# Side-chain replacements in a minibinder against a Pontibacter STAS/SEC14 domain

A phenylalanine on one helix of the target, a STAS/SEC14 domain-containing protein from Pontibacter, offered a 93-residue minibinder an aromatic ring to gather around. Nothing was tested at the bench; all structures and effects on binding were predicted by a model.

Target sequence: MHLASQHNFQLQTVYEDEYLKVEIDEKQSFIYVEWYKHPSSDKFRQLFQKLAAITIDNKIEYWLSDARAIHYLEFSDQNWLLQTVAPLLKKSTLKKFARVTTKEGLALMDATRIYSGIEQQRDFEVKTKFELFISKEAALDWLYDGDYH

Starting binder sequence: SRRRRRLSPEELEILREALLLVARELFEVNPDEAYVFYFKDDDGEEVELTFPNYDALAERLNRVFDEVEEGNDDALDLVDFFFYYLTMPNLFV

Folding the sequences together gives this model.
């Protein structure tokens, strides 16, 4: 596995279907999610509930999402995530979330970094740090900056 | 509770362009639906904020950023609100 060779991960696949693959390394508190295609709303919510449960149950601190196959969510799914995910992440140990995105997503990279600076000065519902990347290597370097080298 | 740093004109433009882009993309995915924000205000009361189309949301976003540029520091709370509700759900994926 490419990720295992770079950071000495011992990844275990804990779920896979036609939409995504989920791998974890419990010792490193790491979850890797690779999206294969964008599911329907019902399937998206089912899968994301599963991802949240895995994250909580395994005390995940670092989440790498390869979401290059995901496009913008429907309005109802965005609202569902805010209403459901924020409380779940408050219960979790999640510290950093790195998303690998397409070059189209680059327009949001600078905005997200500016917003993250604003967020740190306020008490938000979610305290997880979020960043966008165009490569898995850059995302992993950021996830483990200061923790590994 | 207003301890945020000042944003430069360049930073404000980056945020404005990003929010307008996200708003446009969201309405392209949902062309026949009004966009409804569900949130709690400072008093804990449930609030709905509805935008029937992209033009309505874009007009509001532009007005909010114009007010910040004109020195209305209270409008920075609205920039924060719109950034959170328009972008953060997609960042979790």

That phenylalanine, target F75, met binder L26, F27, N30, E33 and Y35. The binder's first helix ran along target Y72, L108, A111 and I114, while its third helix reached target L82, Y115, R122 and F130. The binder ended in V93, which lay against target W35, F44 and I70. Every replacement below was made in the binder, on the best design so far.

## Round 1: R4A + Y38D

R4A + Y38D left the binder about equally potent in predicted binding, and the starting design was retained. In the N-terminal loop, alanine removed a positive charge near target R122 and only grazed target I118 and Q121. On the first strand, aspartate gave up the tyrosine's contact with target N79. Either both changes mattered little or their effects cancelled.

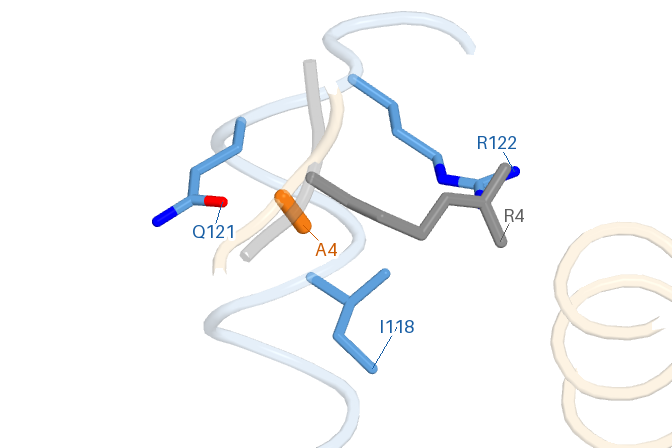
R4A beside target I118, Q121 and R122, with the old side chain gray, the new one orange and target residues blue. Dashes in these pictures mark polar contacts in a single prediction; only those that persist from model to model count as bonds in the text.

## Round 2: R3H + N30V + Y85W

By the model's reckoning, R3H + N30V + Y85W was a weaker binder than the starting design. Loop residue 3 had scarcely reached the target, and W85 on the third helix met target L82 as tyrosine had. V30 still touched target F75 but could not donate asparagine's hydrogen bond to its backbone, and it lost target E74. This loop was a plausible, though not isolated, source of the decline.

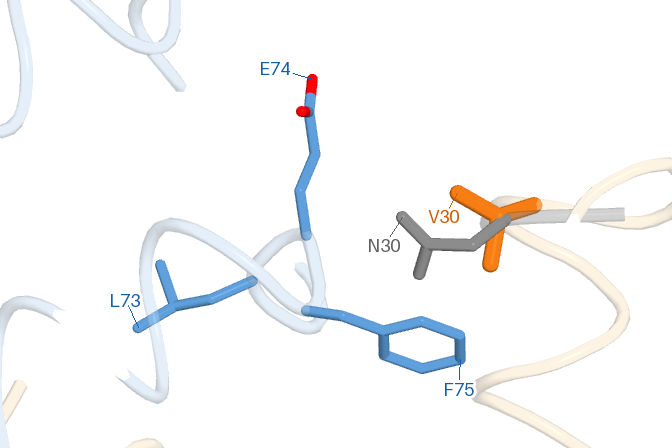
N30V with target L73, E74 and F75.

## Round 3: L26R + D77S + D80N

Computationally, the binder carrying L26R + D77S + D80N bound less well than the starting design. On the first helix, R26 kept target F75 but lost Y72 and Q78. On the third, neutral N80 forfeited aspartate's salt bridge with target R122 and its hydrogen bond to target Y115. Position 77 had no steady contact either way. The added charge beside an aromatic ring and the lost ion pair could each have contributed.

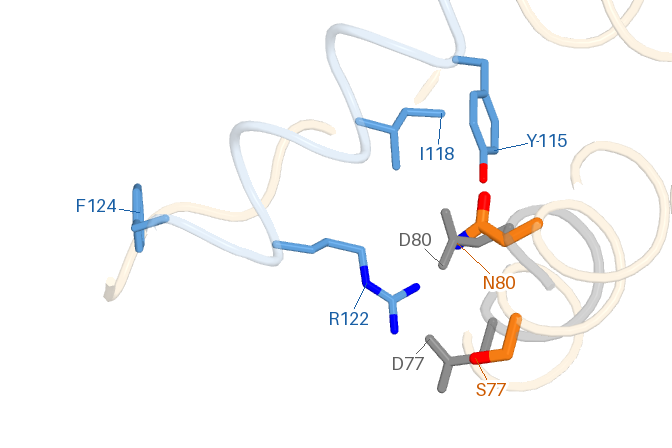
D80N and D77S with target Y115, I118, R122 and F124.

## Round 4: L26Y + L91E

The predicted change in binding for L26Y + L91E was a large decrease, and the complex could not be placed reliably. Binder L91 had rested on target F130 and L132, a nonpolar surface ill suited to a carboxylate. Tyrosine also added bulk where L26 had met target Y72, F75 and Q78. Either could have been responsible.

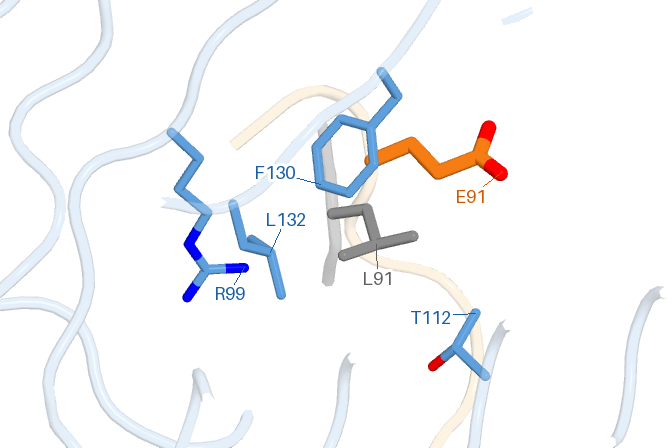
L91E with target R99, T112, F130 and L132.

## Round 5: L7F + N30I + V93M

With L7F + N30I + V93M, affinity was expected to fall, and again no dependable arrangement emerged. Phenylalanine enlarged the loop residue that had touched target I118, isoleucine removed the amide at position 30, and methionine lengthened the terminal side chain beside target W35, F44 and I70. No new contacts could be trusted to explain the result.

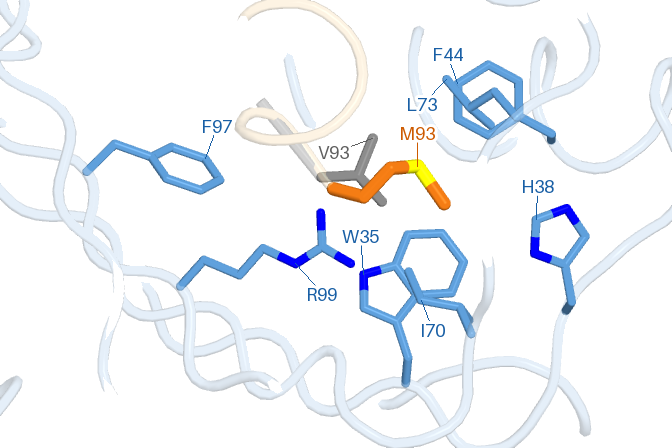
V93M with target W35, H38, F44, I70, L73, F97 and R99.

## Round 6: V29P + V93T

V29P + V93T made the binder less potent in the prediction. Proline, at the end of the first helix, lost valine's contact with target E74, and neighbouring binder N30 let go of target E74 and F75. T93 stayed against target F44 and I70 and added a hydrogen bond to target R99. The losses clustered around the proline, suggesting that its constrained backbone had disturbed the following loop.

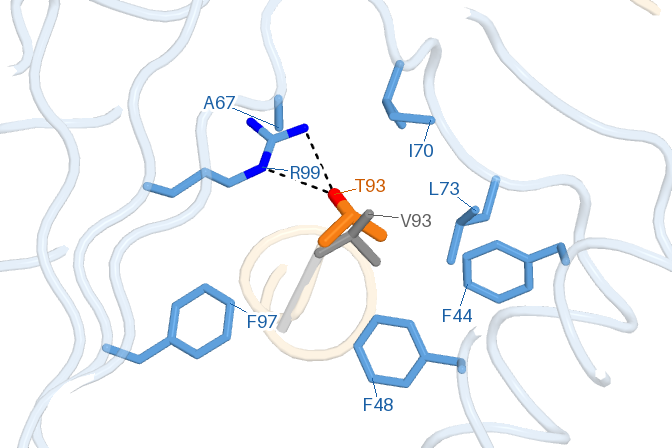
V93T with target F44, F48, A67, I70, L73, F97 and R99.

## Round 7: E33P

The model judged E33P a weaker binder than the starting design. Glutamate had lain against target F75, whereas proline made no steady contact. Binder Y35 and N90 also lost their hydrogen bonds to target Q78, so stiffening this loop may have shifted more than the replaced residue.

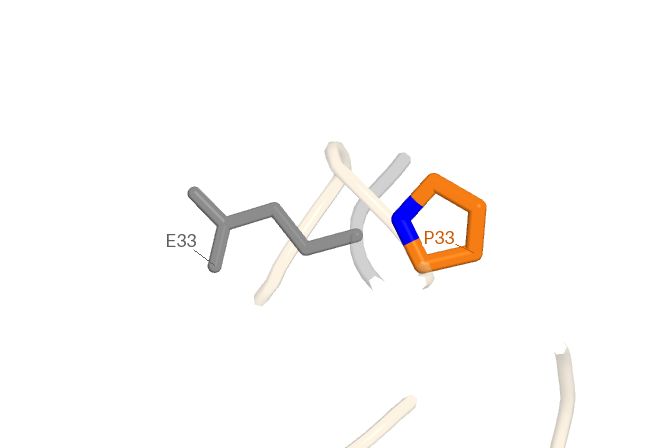
E33P, with the old binder laid onto the new pose and no target residue near enough to draw.

## Round 8: N30L

In the calculation, N30L bound unfavorably compared with the starting design. Leucine still touched target E74 and F75, but the hydrogen bond to the F75 backbone was gone, and binder E33 came close to the like charge of target E74. This single replacement, consistent with the valine and isoleucine variants, suggested that position 30 needed a polar group.

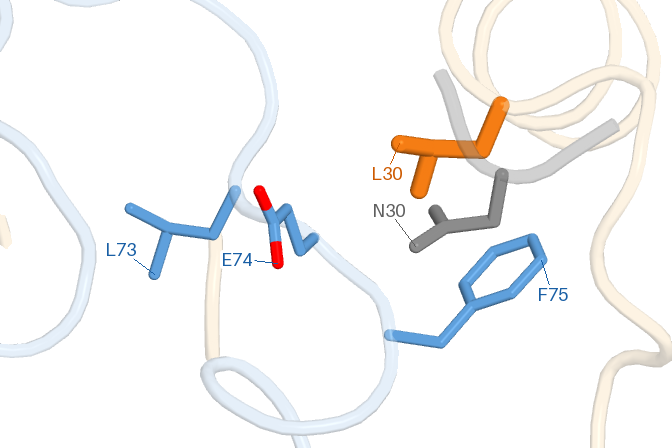
N30L with target L73, E74 and F75.

## Round 9: L26G

For L26G, the computed change in binding was an increase, and it became the best design so far. Leucine had contacted target Y72, F75 and Q78; glycine merely brushed Y72 and F75. Hydrogen bonds from binder N30 to target F75 and from binder N90 to target Q78 disappeared too. The contacts did not explain the gain, although relief of crowding was one possibility.

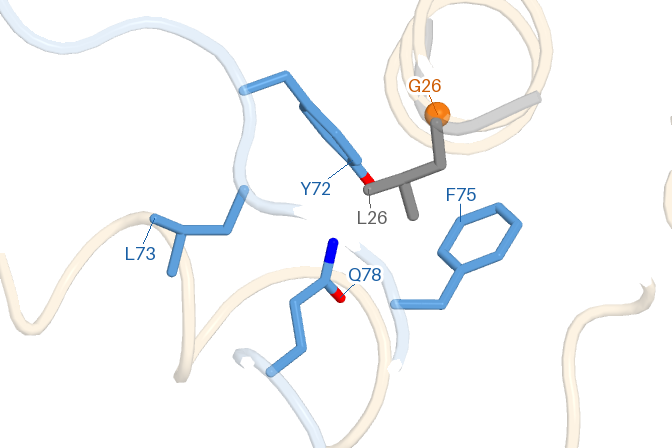
L26G with target Y72, L73, F75 and Q78.

## Round 10: Y35A

With Y35A, predicted affinity rose over the best design so far, and the replacement was kept. Alanine on the first strand still touched target F75 but gave up tyrosine's hydrogen bond to target Q78. Binder E33 gained hydrogen bonds to target S76 and the F75 backbone. Removing the ring may have let the adjacent loop settle against the target helix.

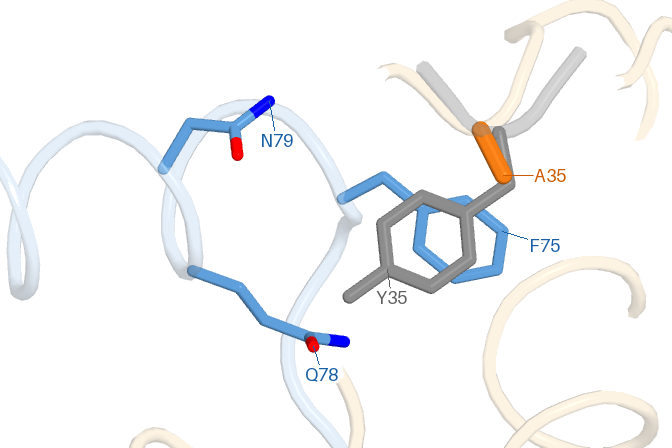
Y35A with target F75, Q78 and N79.

## Round 11: L15V + V29Y + Y84F

L15V + V29Y + Y84F lowered modelled potency relative to the best design so far. On the first helix, the shorter V15 traded target A111 for Y115, and the larger Y29 left target Y72 and E74 for H71. F84 kept target L82 and added F124. The salt bridge from binder D80 to target R122 was also lost, as in round 3, but no single cause could be assigned.

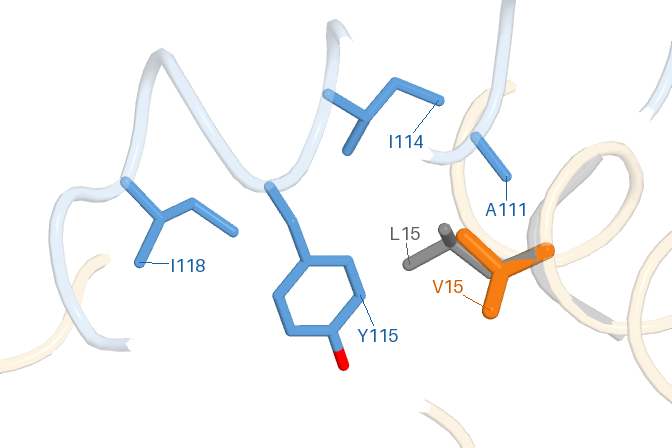
L15V with target A111, I114, Y115 and I118.

## Round 12: F83Y

According to the model, F83Y was a weaker binder than the best design so far. The ring on the third helix met target A111 and Y115 as before, and its new hydroxyl found no hydrogen bond with the target. Binder L7 lost target I118, and binder I14 lost target A111. An unpartnered polar group in this largely nonpolar patch was a likely cost.

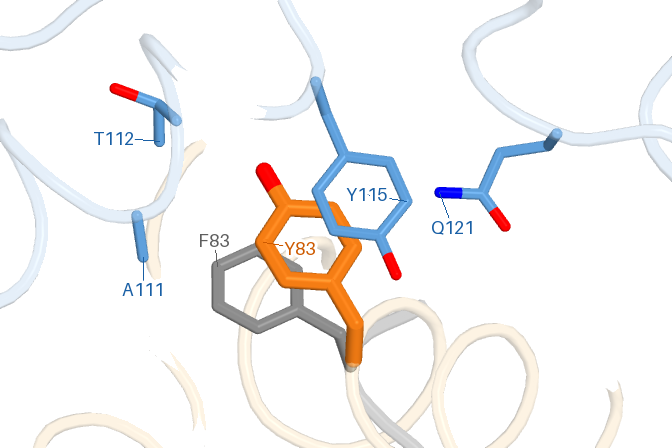
F83Y with target A111, T112, Y115 and Q121.

## Round 13: Y85N + V93T

Computationally, Y85N + V93T bound more favorably than the best design so far, and both replacements were carried forward. N85 kept the contact with target L82 using a much smaller side chain. T93, similar in shape to valine, preserved the backbone hydrogen bonds to target W35 and S65, while its hydroxyl could account for a new bond to target R99. This round could not apportion the credit.

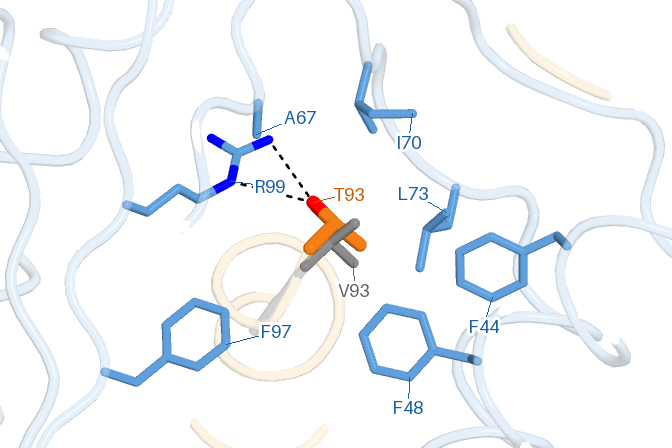
V93T with target F44, F48, A67, I70, L73, F97 and R99.

## Round 14: V29L

The predicted change in binding for V29L was negligible, and valine was retained. Leucine kept target Y72 and E74 and added L73, while binder E33 lost its contacts with target F75. The end of the first helix apparently accepted a somewhat larger aliphatic residue without net benefit.

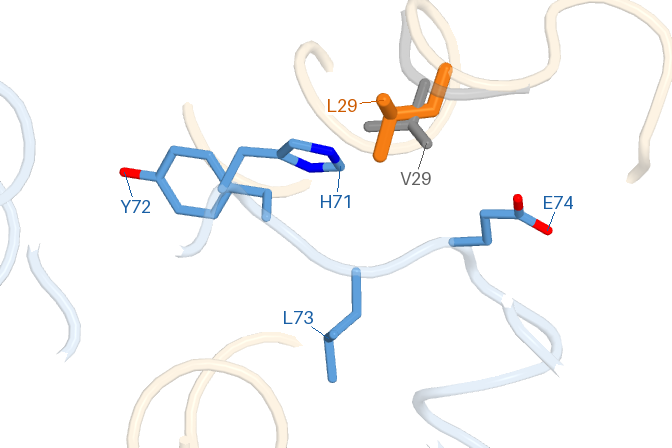
V29L with target H71, Y72, L73 and E74.

## Round 15: G26M

With G26M, expected affinity fell far below that of the best design so far. Methionine restored the contacts leucine had once made with target Y72, F75 and Q78. However, binder V29 and N30 lost their contact and hydrogen bond, respectively, with target E74, and binder E33 no longer lay against target S76. Together with round 9, this suggested that bulk at position 26 kept neighbouring residues from seating well.

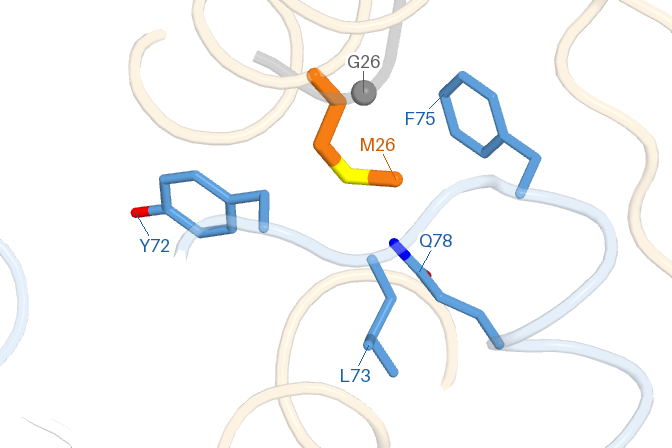
G26M with target Y72, L73, F75 and Q78.

## Round 16: P89Q

P89Q rendered the binder less potent, by prediction, than the best design so far. Proline in the third helix had fitted against target Q78 and L82, whereas glutamine touched target Y72 instead. Binder N90 lost its hydrogen bond to the backbone of target L73, and binder N30 its bond to target E74. The compact ring may have both filled this spot and positioned the C-terminal residues.

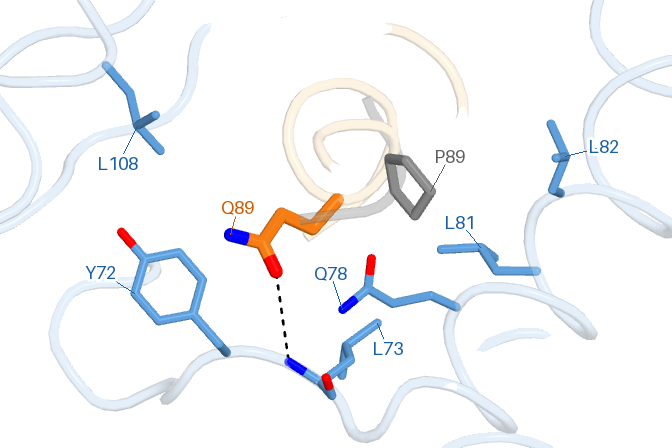
P89Q with target Y72, L73, Q78, L81, L82 and L108.

## Round 17: E25K + T87I + F92M

By the model's reckoning, E25K + T87I + F92M was a stronger binder than the best design so far, and all three were kept. K25 touched target Y72 as glutamate had, and I87 only skimmed target L108 and T112. Near the C-terminus, M92 kept target L81 and exchanged F97 for V85, A86 and F130, while binder T93 reached target F48. Flexible methionine may have fitted this hydrophobic surface better than a rigid ring, though its effect was not isolated.

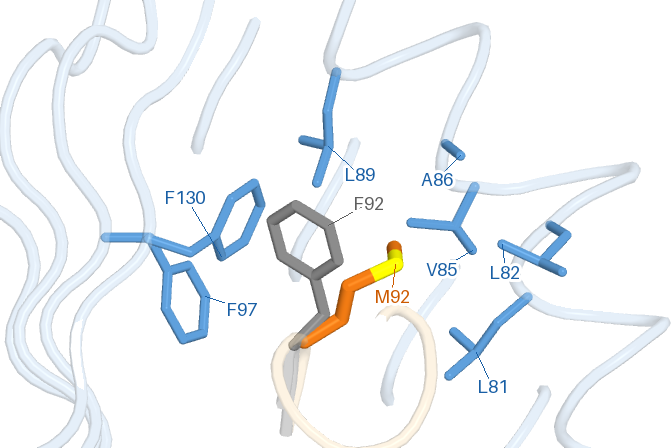
F92M with target L81, L82, V85, A86, L89, F97 and F130.

## Round 18: T93V

In the calculation, T93V bound comparably to the best design so far, and threonine stayed. Valine kept target F44, F48, I70 and L73 and the backbone bond to S65, but lost the hydrogen bonds to target R99 and W35. Those bonds therefore seemed dispensable, which pointed indirectly to Y85N in round 13 and V29P in round 6 as the influential replacements.

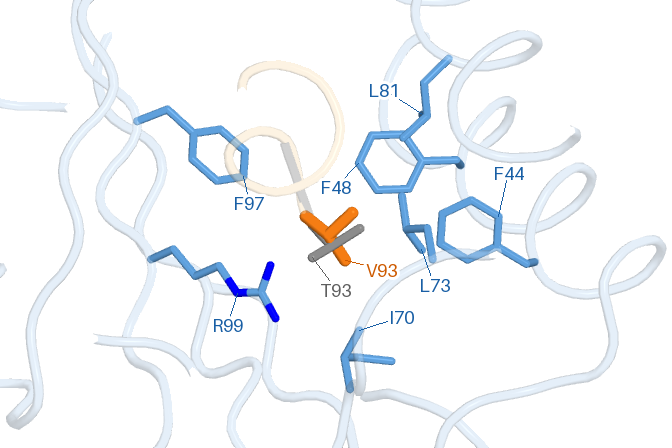
T93V with target F44, F48, I70, L73, L81, F97 and R99.

## The resulting design and the target's preferences

The best design overall came from round 17 and carried E25K + L26G + Y35A + Y85N + T87I + F92M + V93T. It was predicted to bind far better than the starting design, with a confidently modelled interface.

Final binder sequence: SRRRRRLSPEELEILREALLLVARKGFEVNPDEAAVFYFKDDDGEEVELTFPNYDALAERLNRVFDEVEEGNDDALDLVDFFFYNLIMPNLMT

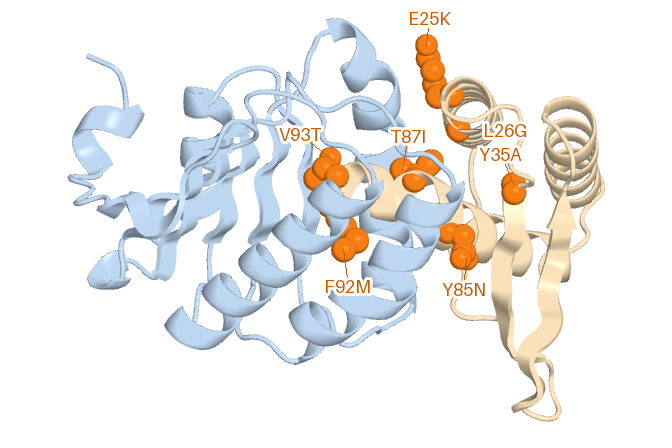
The whole final complex, with the target pale blue, the binder pale orange and side chains that differ from the start as orange spheres.

Around target F75, the predictions favored small residues, glycine at binder position 26 and alanine at 35, together with polar N30 and E33 to hydrogen-bond with target E74 and S76. Valine or leucine served at position 29. They disfavored bulk at 26, aliphatic residues at 30, and proline at 33 and probably 29.

Toward the C-terminus, the predictions favored proline at binder position 89 and a compact, branched residue, valine or threonine, at 93. They disfavored adding a hydroxyl to binder F83 beside target A111 and Y115. Evidence from combined replacements more tentatively supported an acid at 80 facing target R122, asparagine at 85, and nonpolar L91 and M92 against target F130, with no charge at 91. Overall, the modelled target preferred a snug, mostly nonpolar C-terminal segment and an uncrowded, hydrogen-bonding surface around F75.